Substitutions in a minibinder against a Polyangia siderophore-interacting protein

A lone phenylalanine is the only aromatic residue in the binding site on this siderophore-interacting protein from Polyangia. It sits on a greasy N-terminal helix, near strands and loops bearing lysines and glutamines. The binder is a 69-residue miniprotein. All structures and effects described here come from modelling, and none has been checked by experiment.

Target: MSSVKGLLLDAVGRFALRDAKVVAVREVGPVMRAIELTGEKLRAVDWVPGDKIQILLPSKDVRTYTPTRWDSRAGTTEILAYHHGTSPGSAWSRATAVGDTVRFVGPQRSLRRASSSKHAILFGDETSFGVACALAGVDATTLHGVLEVTSRGEAEPVVTACGAHVDLVERRAADAHLDEVTQRLVALLAAHPGAELLMTGRAQSIQAVRARLRDSGVRPRDQSKPYWSVGKAGLD

Starting binder: MTIKEKIEEIKANRTESFRSDKFTAIVDGEIYNLVFRYFKEEDLLLVVIYDEDDNFLDSLLLPLNGGIQ

In silico complex, binder last:
Amino acid sequence: MSSVKGLLLDAVGRFALRDAKVVAVREVGPVMRAIELTGEKLRAVDWVPGDKIQILLPSKDVRTYTPTRWDSRAGTTEILAYHHGTSPGSAWSRATAVGDTVRFVGPQRSLRRASSSKHAILFGDETSFGVACALAGVDATTLHGVLEVTSRGEAEPVVTACGAHVDLVERRAADAHLDEVTQRLVALLAAHPGAELLMTGRAQSIQAVRARLRDSGVRPRDQSKPYWSVGKAGLD
Amino acid sequence: MTIKEKIEEIKANRTESFRSDKFTAIVDGEIYNLVFRYFKEEDLLLVVIYDEDDNFLDSLLLPLNGGIQ
């Protein structure tokens, strides 16, 4: 998916983007930065919680973020950038400073809640905190979730900052933690009949959880938007 | 034909808005079906991405070197 998007962007060569300036950067625990953007082209924008943007990084890689909020009158928006290892997105997250220019396309329709009165269940990982925050902003009391993470201690500050009702499950070798993830999702689906399952994050995790849900006899309505995959360039 | 060659073909022949037939591409051993929509006035190309079985995967909006009517 992201390899397809990369080839498309290369073939276009040049394109018109929205320019924004970084006006604030805030650490949210040790692995997440909140980056606030401003610009005239952000004014009068119809952003709906869950809509995403695509940022063209200085590396020419494109990374997809779901803004946590968007103030169309002020022309400001915020993204959460997860950094781990040496990927281009992690490097950008660590290096971004106030005054930098960020170029992006969007907002683009992605995952959306049908209404605040319907329950939604989110599965994902650290790359899903943006969408978790955005969807919680609609109505946190009807948003539930389970996120797989490397460290609960490193991720819990982000949960607190978002006000999202998500459980954190630490990754284990050979994806052994996905049994617990699935058990928690089954419980949430049983507690909220008719809820949508919104699946994000690692493509392999999404496939494994879907298979486990099927083996448990559970077949919810679901949307899947993988954000990345092992062995492939970032998705989206 | 590669994705790059297909995009170059679109850019060279973008005289009116259109919606393309499916274009099949192989990327990293995987089969994808792409559908292109070109918007003449905005000089934008929407690329819709499907898997081998035509299940929707995602889409990408691409401005094509604006400034040409």
């Amino acid at each position: 998916m992201s390899s397809v998007k990369g080839l498309l962007l290369d073939a276009v060569g040049r394109f018109a983007l929205r320019d924004a300036k970084v006006v604030a950067v805030r650490e949210v625990g040790p692995v997440m930065r909140a980056i606030e953007l401003t610009g005239e082209k952000l004014r009068a924008v119809d952003w709906v919680p869950g809509d995403k943007i695509q940022i063209l990084l200085p590396s020419k890689d494109v990374r997809t973020y779901t803004p946590t909020r968007w103030d169309s009158r002020a022309g400001t928006t915020e993204i959460l950038a997860y950094h781990h290892g040496t990927s281009p997105g992690s490097a950008w997250s660590r290096a971004t400073a106030v005054g930098d220019t960020v170029r992006f396309v969007g907002p683009q329709r992605s995952l959306r809640r049908a209404s605040s009165s319907k329950h939604a269940i989110l599965f994902g990982d650290e790359t899903s905190f943006g969408v978790a925050c955005a969807l919680a902003g609609v109505d946190a009391t009807t948003l539930h979730g389970v996120l797989e993470v490397t460290s609960r201690g490193e991720a819990e500050p982000v949960v607190t900052a978002c006000g999202a009702h998500v459980d954190l499950v630490e990754r284990r070798a050979a994806d052994a933690h996905l049994d617990e993830v699935t058990q928690r999702l089954v419980a949430l689906l049983a507690a909220h009949p008719g809820a949508e399952l919104l699946m994000t994050g690692r493509a392999q995790s999404i496939q494994a959880v879907r298979a486990r849900l099927r083996d448990s006899g559970v077949r919810p309505r679901d949307q899947s938007k993988p954000y990345w995959s092992v062995g492939k360039a970032g998705l989206d | 034909m590669t994705i790059k060659e297909k995009i170059e073909e679109i850019k060279a022949n973008r005289t009116e808005s259109f919606r393309s037939d499916k274009f099949t591409a192989i990327v990293d051993g995987e089969i994808y079906n792409l559908v292109f929509r070109y918007f003449k006035e905005e000089d934008l190309l929407l690329v819709v991405i499907y898997d081998e079985d035509d299940n929707f995967l995602d889409s990408l909006l691409l401005p094509l070197n604006g400034g040409i009517q």

At the start, the binder's first helix and sheet cradle target Val4, Leu7, Leu8, Ala11 and Val12, while binder Pro63 meets target Phe15. Each mutant is compared with the parent sequence, meaning the best design so far.

The mutant p.Lys11Ile, p.Val47Ile, p.Asn65Trp is predicted to be deleterious. In the parent sequence, binder Val47 rests on target Leu8, while binder Lys11 and Asn65 only graze the target helix. The mutant cannot be placed reliably, so its contacts are unknown, and no single substitution can be blamed.

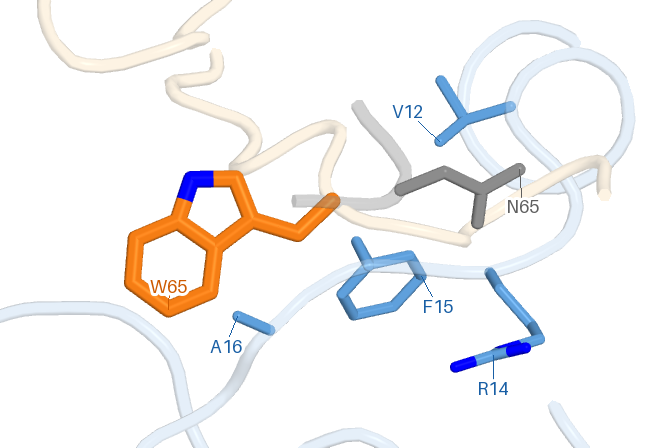
Binder p.Asn65Trp overlaid on the parent pose near target Val12 and Phe15, with the old side chain gray, the new one orange and target residues blue. Only one of the repeated predictions is pictured each time, with dashes for its possible hydrogen bonds; some don't hold up in repeat predictions, and the text doesn't count them.

With p.Leu34Asn, p.Leu62Gly and p.Leu64Phe, predicted affinity decreases. Binder Leu34 normally covers target Val4, and binder Leu62 and Leu64 flank target Val12. No dependable complex emerges for the mutant. A polar amide, a missing side chain and a bulky ring may together spoil this aliphatic surface.

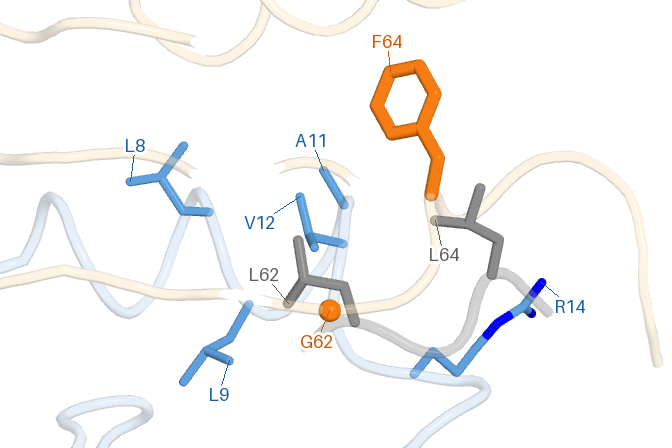
Binder p.Leu62Gly and p.Leu64Phe near target Leu8, Leu9 and Val12.

The combination p.Asn55Tyr, p.Ser59Asp, p.Leu61Ser comes out ahead in the prediction. The old residues had little contact with the target. In a shifted pose, binder Asp59 on the fourth strand forms a salt bridge with target Lys52, and its backbone hydrogen-bonds to target Lys52, Gln54 and Gln108. The backbone of binder Ser61 also bonds to that last glutamine, and binder Tyr55 reaches target Ala203 and Gln207. The strand's edge now seems matched to a polar, basic patch, although the credit cannot be divided. All three substitutions enter the parent sequence.

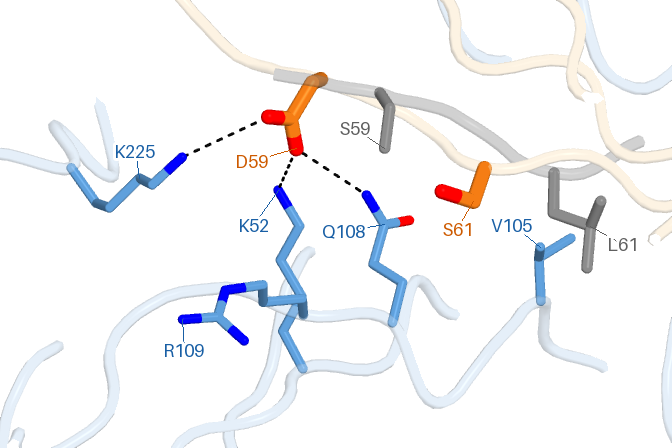
Binder p.Ser59Asp and p.Leu61Ser with target Lys52, Gln108 and Lys225.

Introducing p.Lys11Phe, p.Glu41Asp and p.Ser61Leu is expected to hurt. Binder Phe11 trades a hydrogen bond to the backbone of target Val12 for nonpolar contact, and binder position 41 stays clear of the interface. The backbone of binder Leu61 bonds to target Gln54 instead of Gln108. The pose moves, and binder Asp58 loses its salt bridge to target Lys52, suggesting a disturbed polar network.

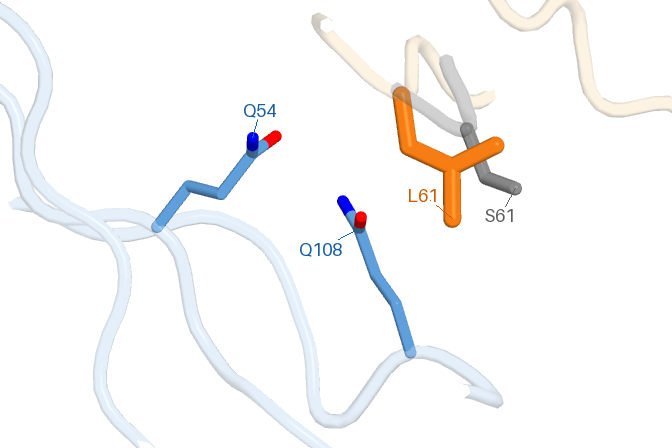
Binder p.Ser61Leu with target Gln54 and Gln108.

For p.Asp28Asn, p.Ile49Val and p.Leu60Ile, predicted affinity increases greatly. Binder Asn28, in a loop, settles against target Met1 and bonds to the backbone of target Ser2, both of which the aspartate only skimmed. Binder Val49, in the third strand, keeps target Val4 and exchanges Lys5 for Leu235. Binder Ile60 exchanges target Leu8 for Val105. Binder Tyr32 also gains hydrogen bonds to the backbone of target Gly234 and Leu235, so the smaller valine may be making room for the target's C-terminal loop. This mutant becomes the parent sequence.

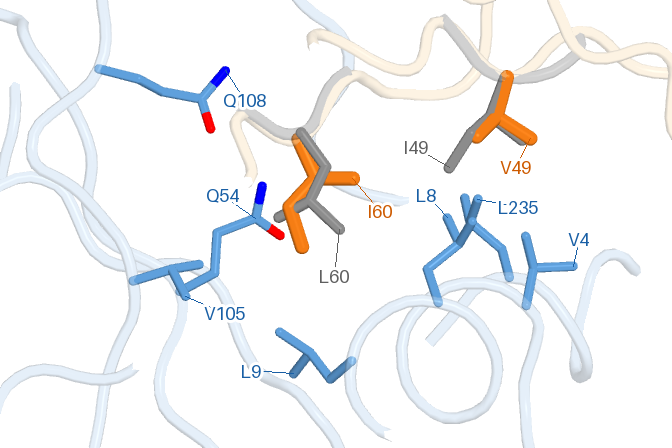
Binder p.Leu60Ile and p.Ile49Val with target Val4, Leu9, Val105 and Leu235.

On its own, the reversion p.Ile60Leu is predicted to be beneficial. Binder Leu60 keeps target Lys5 and Gln54 but gives up Leu9 and Val105, so local contacts do not explain the gain. Farther away, binder Glu30 gains contact with target Lys232 and the backbone of Ala233, and binder Ile3 reaches target Val4. Leucine is retained, and the preceding gain probably came from binder position 28, position 49 or both.

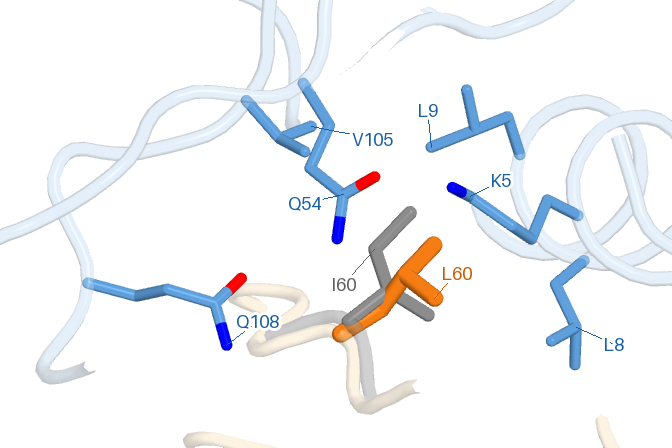
Binder p.Ile60Leu with target Lys5, Leu9, Gln54 and Val105.

The substitution p.Glu30Lys gives a much poorer predicted binder. Binder Glu30, on the second strand, lies against target Lys232 and hydrogen-bonds to the backbone of target Ala233 and Gly234. With lysine, the model finds no trustworthy arrangement. A carboxylate can accept bonds from backbone amides, whereas lysine cannot and would probably repel the target lysine.

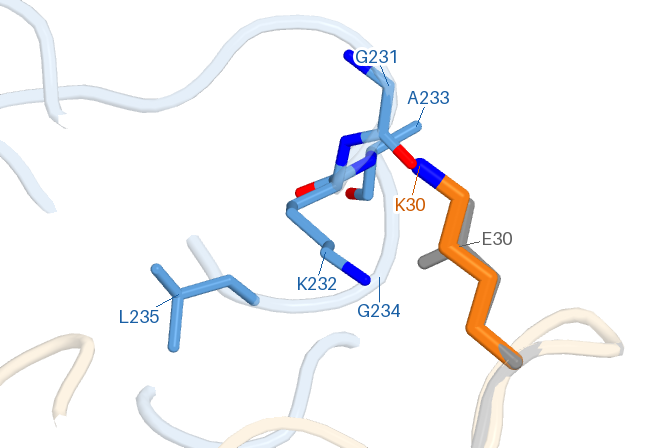
Binder p.Glu30Lys overlaid on the parent pose beside target Lys232, Ala233 and Gly234.

With p.Ile3Leu, the design falls far behind in the prediction. Leucine in the binder's first helix still meets target Leu7 and Leu8 but misses Val4, and binder Glu30 lets go of the target's C-terminal loop. The two side chains are isomers, so the cause is presumably shape: branching close to the backbone may seat this helix better.

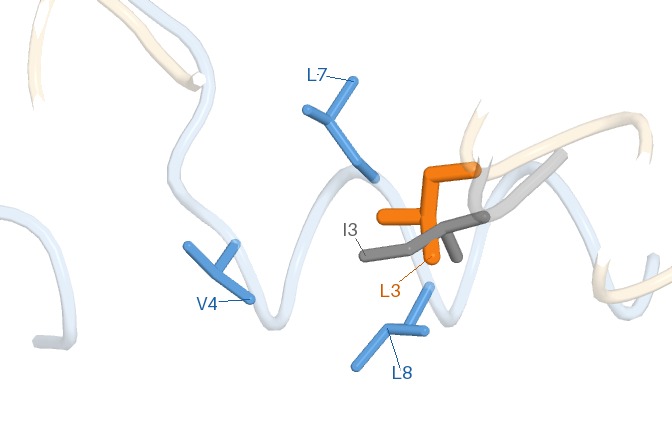
Binder p.Ile3Leu with target Val4, Leu7 and Leu8.

Together, p.Tyr32Trp, p.Tyr55Ser and p.Asp59Asn are predicted to be strongly deleterious. In the parent sequence, binder Tyr32 touches target Val4 and bonds to the C-terminal loop, binder Asp59 pairs with target Lys52 and Lys225, and binder Tyr55 is by now marginal. The mutant has no credible placement. Losing either the tyrosine hydroxyl at 32 or the charge at 59 could account for this.

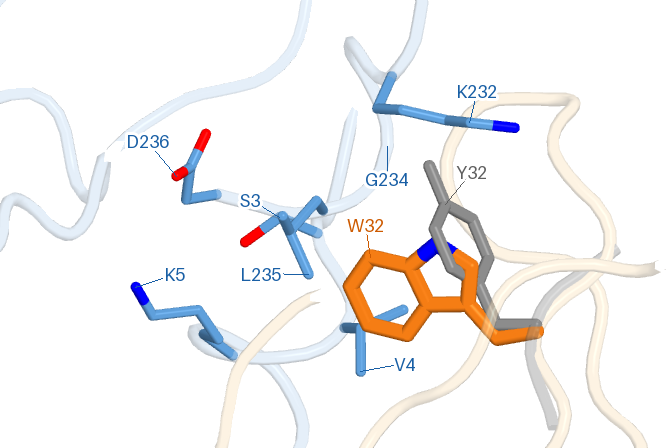
Binder p.Tyr32Trp overlaid on the parent pose near target Val4, Gly234 and Leu235.

Predicted affinity drops sharply with p.Asn28Asp, p.Phe56Leu and p.Ser61Leu. Binder Asp28 leaves target Met1, and binder Leu56 loses the contact that the phenylalanine ring made with target Lys225 and Pro226. Binder Leu61 touches target Val105 in place of the serine's hydrogen bonds to target Gln108. The pose shifts, plausibly because several separate anchors loosen at once.

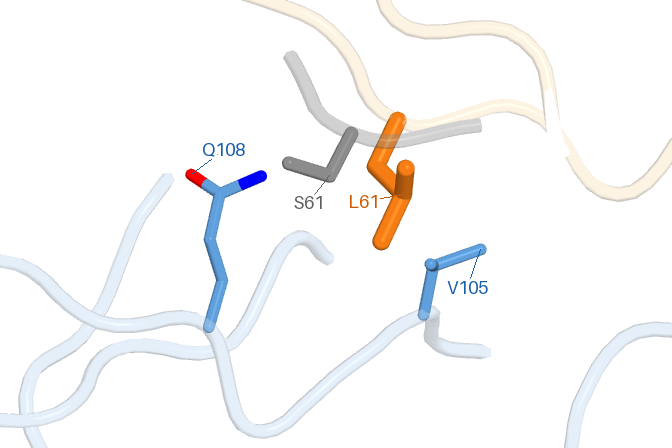
Binder p.Ser61Leu with target Val105 and Gln108.

The set p.Val27His, p.Asn28Asp, p.Ser61Leu is expected to hurt badly. Binder His27, in the first strand, keeps target Val4 and bonds to the backbone of Ser2, but lacks the valine's contacts with target Ser3 and Gly234. Binder Asp28 and Leu61 scarcely engage the target. In the altered pose, binder Glu30 also loses target Lys232 and Ala233, and the new histidine bond apparently cannot compensate.

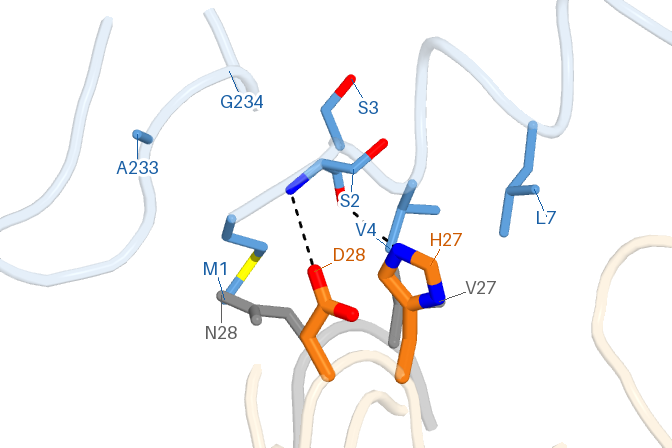
Binder p.Val27His and p.Asn28Asp with target Met1, Ser2, Val4 and Gly234.

The mutant p.Lys4Tyr, p.Lys11Ile, p.Tyr32Ile is a far poorer predicted binder. Both original lysines lie on the binder's first helix and touch target Ala11, Lys11 through a hydrogen bond to its backbone. The mutant's position on the target is uncertain. Isoleucine cannot reproduce the side-chain hydrogen bonds of binder Lys11 or Tyr32, which may contribute.

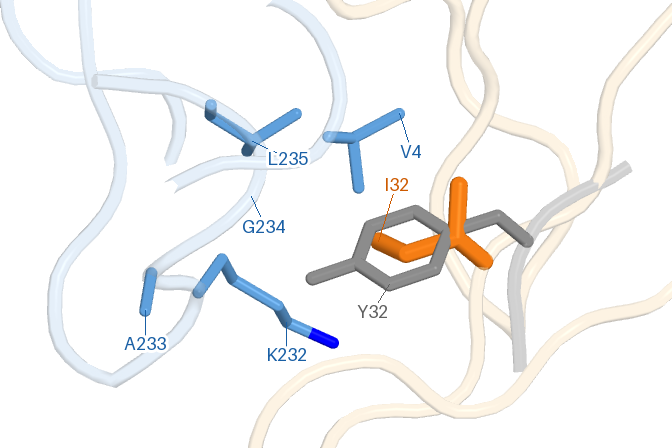
Binder p.Tyr32Ile with target Val4, Gly234 and Leu235.

Combining p.Asn28Asp, p.Tyr55Asn and p.Ser61Leu leaves the design far behind in the prediction. Binder position 55 only brushes target Gln207 with either residue. Binder Asp28 loses target Met1, binder Leu61 loses the bonds to target Gln108, and the pose slips. These two substitutions recur in mutants that fare badly, which casts suspicion on the pair without separating their effects.

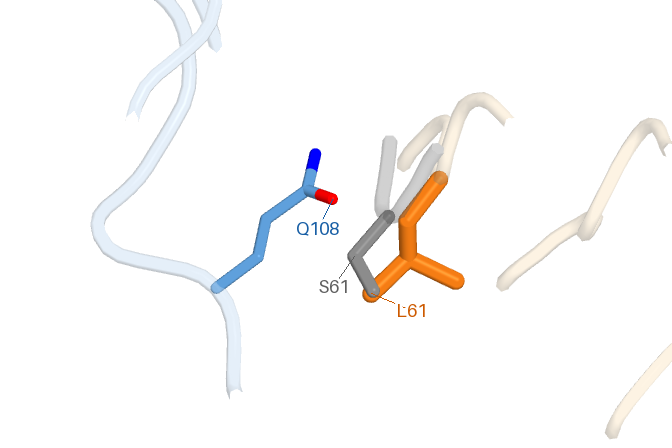
Binder p.Ser61Leu beside target Gln108.

For p.Asp51Asn, the predicted effect is strongly deleterious. Binder Asp51, in a loop, makes only fleeting contact with target Lys232, and the asparagine has no lasting partner. Binder Val27 and Glu30 also lose contacts with the C-terminal loop. Such small direct changes hardly explain so large an effect, but the negative charge may attract the target lysine from a distance.

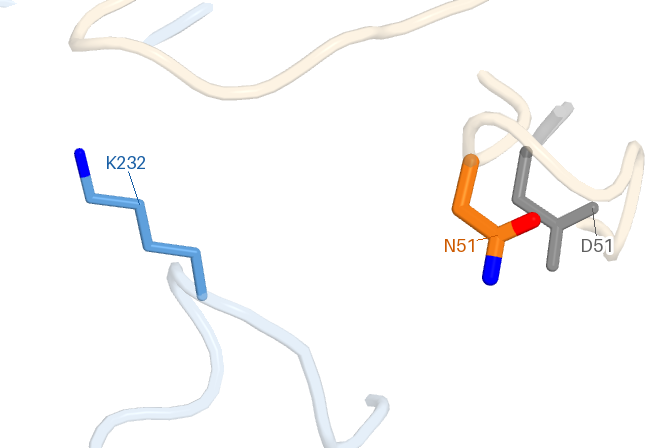
Binder p.Asp51Asn near target Lys232.

With p.Asn28Met, p.Tyr32Asn and p.Leu57Phe, predicted affinity decreases steeply. In the parent sequence, binder Asn28 touches target Met1, and binder Tyr32 and Leu57 both meet target Leu235. No reliable complex is obtained for the mutant. Asparagine may be too short to replace the tyrosine, and phenylalanine may crowd the loop, but neither is examined alone.

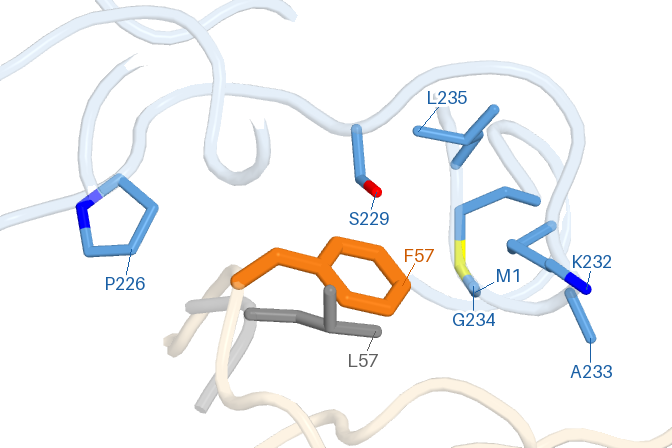
Binder p.Leu57Phe with target Lys232, Gly234 and Leu235.

The best design overall is the one reached with p.Ile60Leu, a far better predicted binder than the start, with a confidently modelled interface. Relative to the start, it carries p.Asp28Asn, p.Ile49Val, p.Asn55Tyr, p.Ser59Asp and p.Leu61Ser.

Final binder: MTIKEKIEEIKANRTESFRSDKFTAIVNGEIYNLVFRYFKEEDLLLVVVYDEDDYFLDDLSLPLNGGIQ

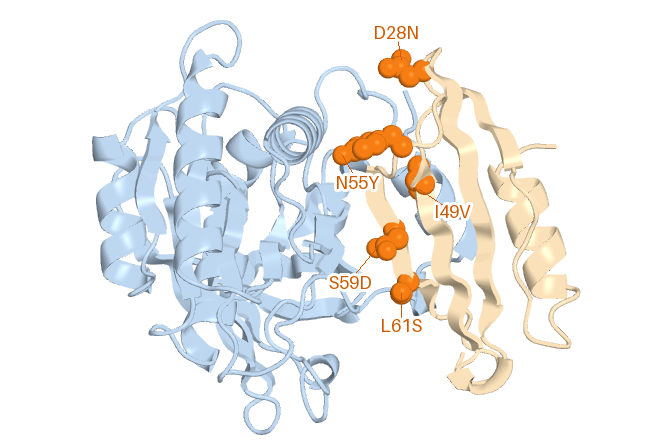
The whole final complex, with the target pale blue, the binder pale orange and side chains that differ from the start as orange spheres.

The predictions favor a binder that holds three parts of this target. Against the N-terminal helix, they favor aliphatic side chains at binder positions 3, 7, 27, 34, 47, 49, 62 and 64, with isoleucine specifically preferred to leucine at 3. Against target Lys52, Gln54, Gln108 and Lys225, they favor a hydrogen-bonding strand edge with aspartate at 59, leucine rather than isoleucine at 60, and a small polar serine at 61. Against the C-terminal loop, they favor acidic residues at binder positions 30 and 51, a tyrosine at 32 that bonds to the target backbone, and room for target Leu235 near Val49 and Leu57.

The predictions most clearly disfavor reversing the charge at binder position 30, neutralizing 51 and placing leucine at 3. They also argue against replacing binder Tyr32 or restoring Asp28 or Leu61, although that evidence comes only from combined substitutions.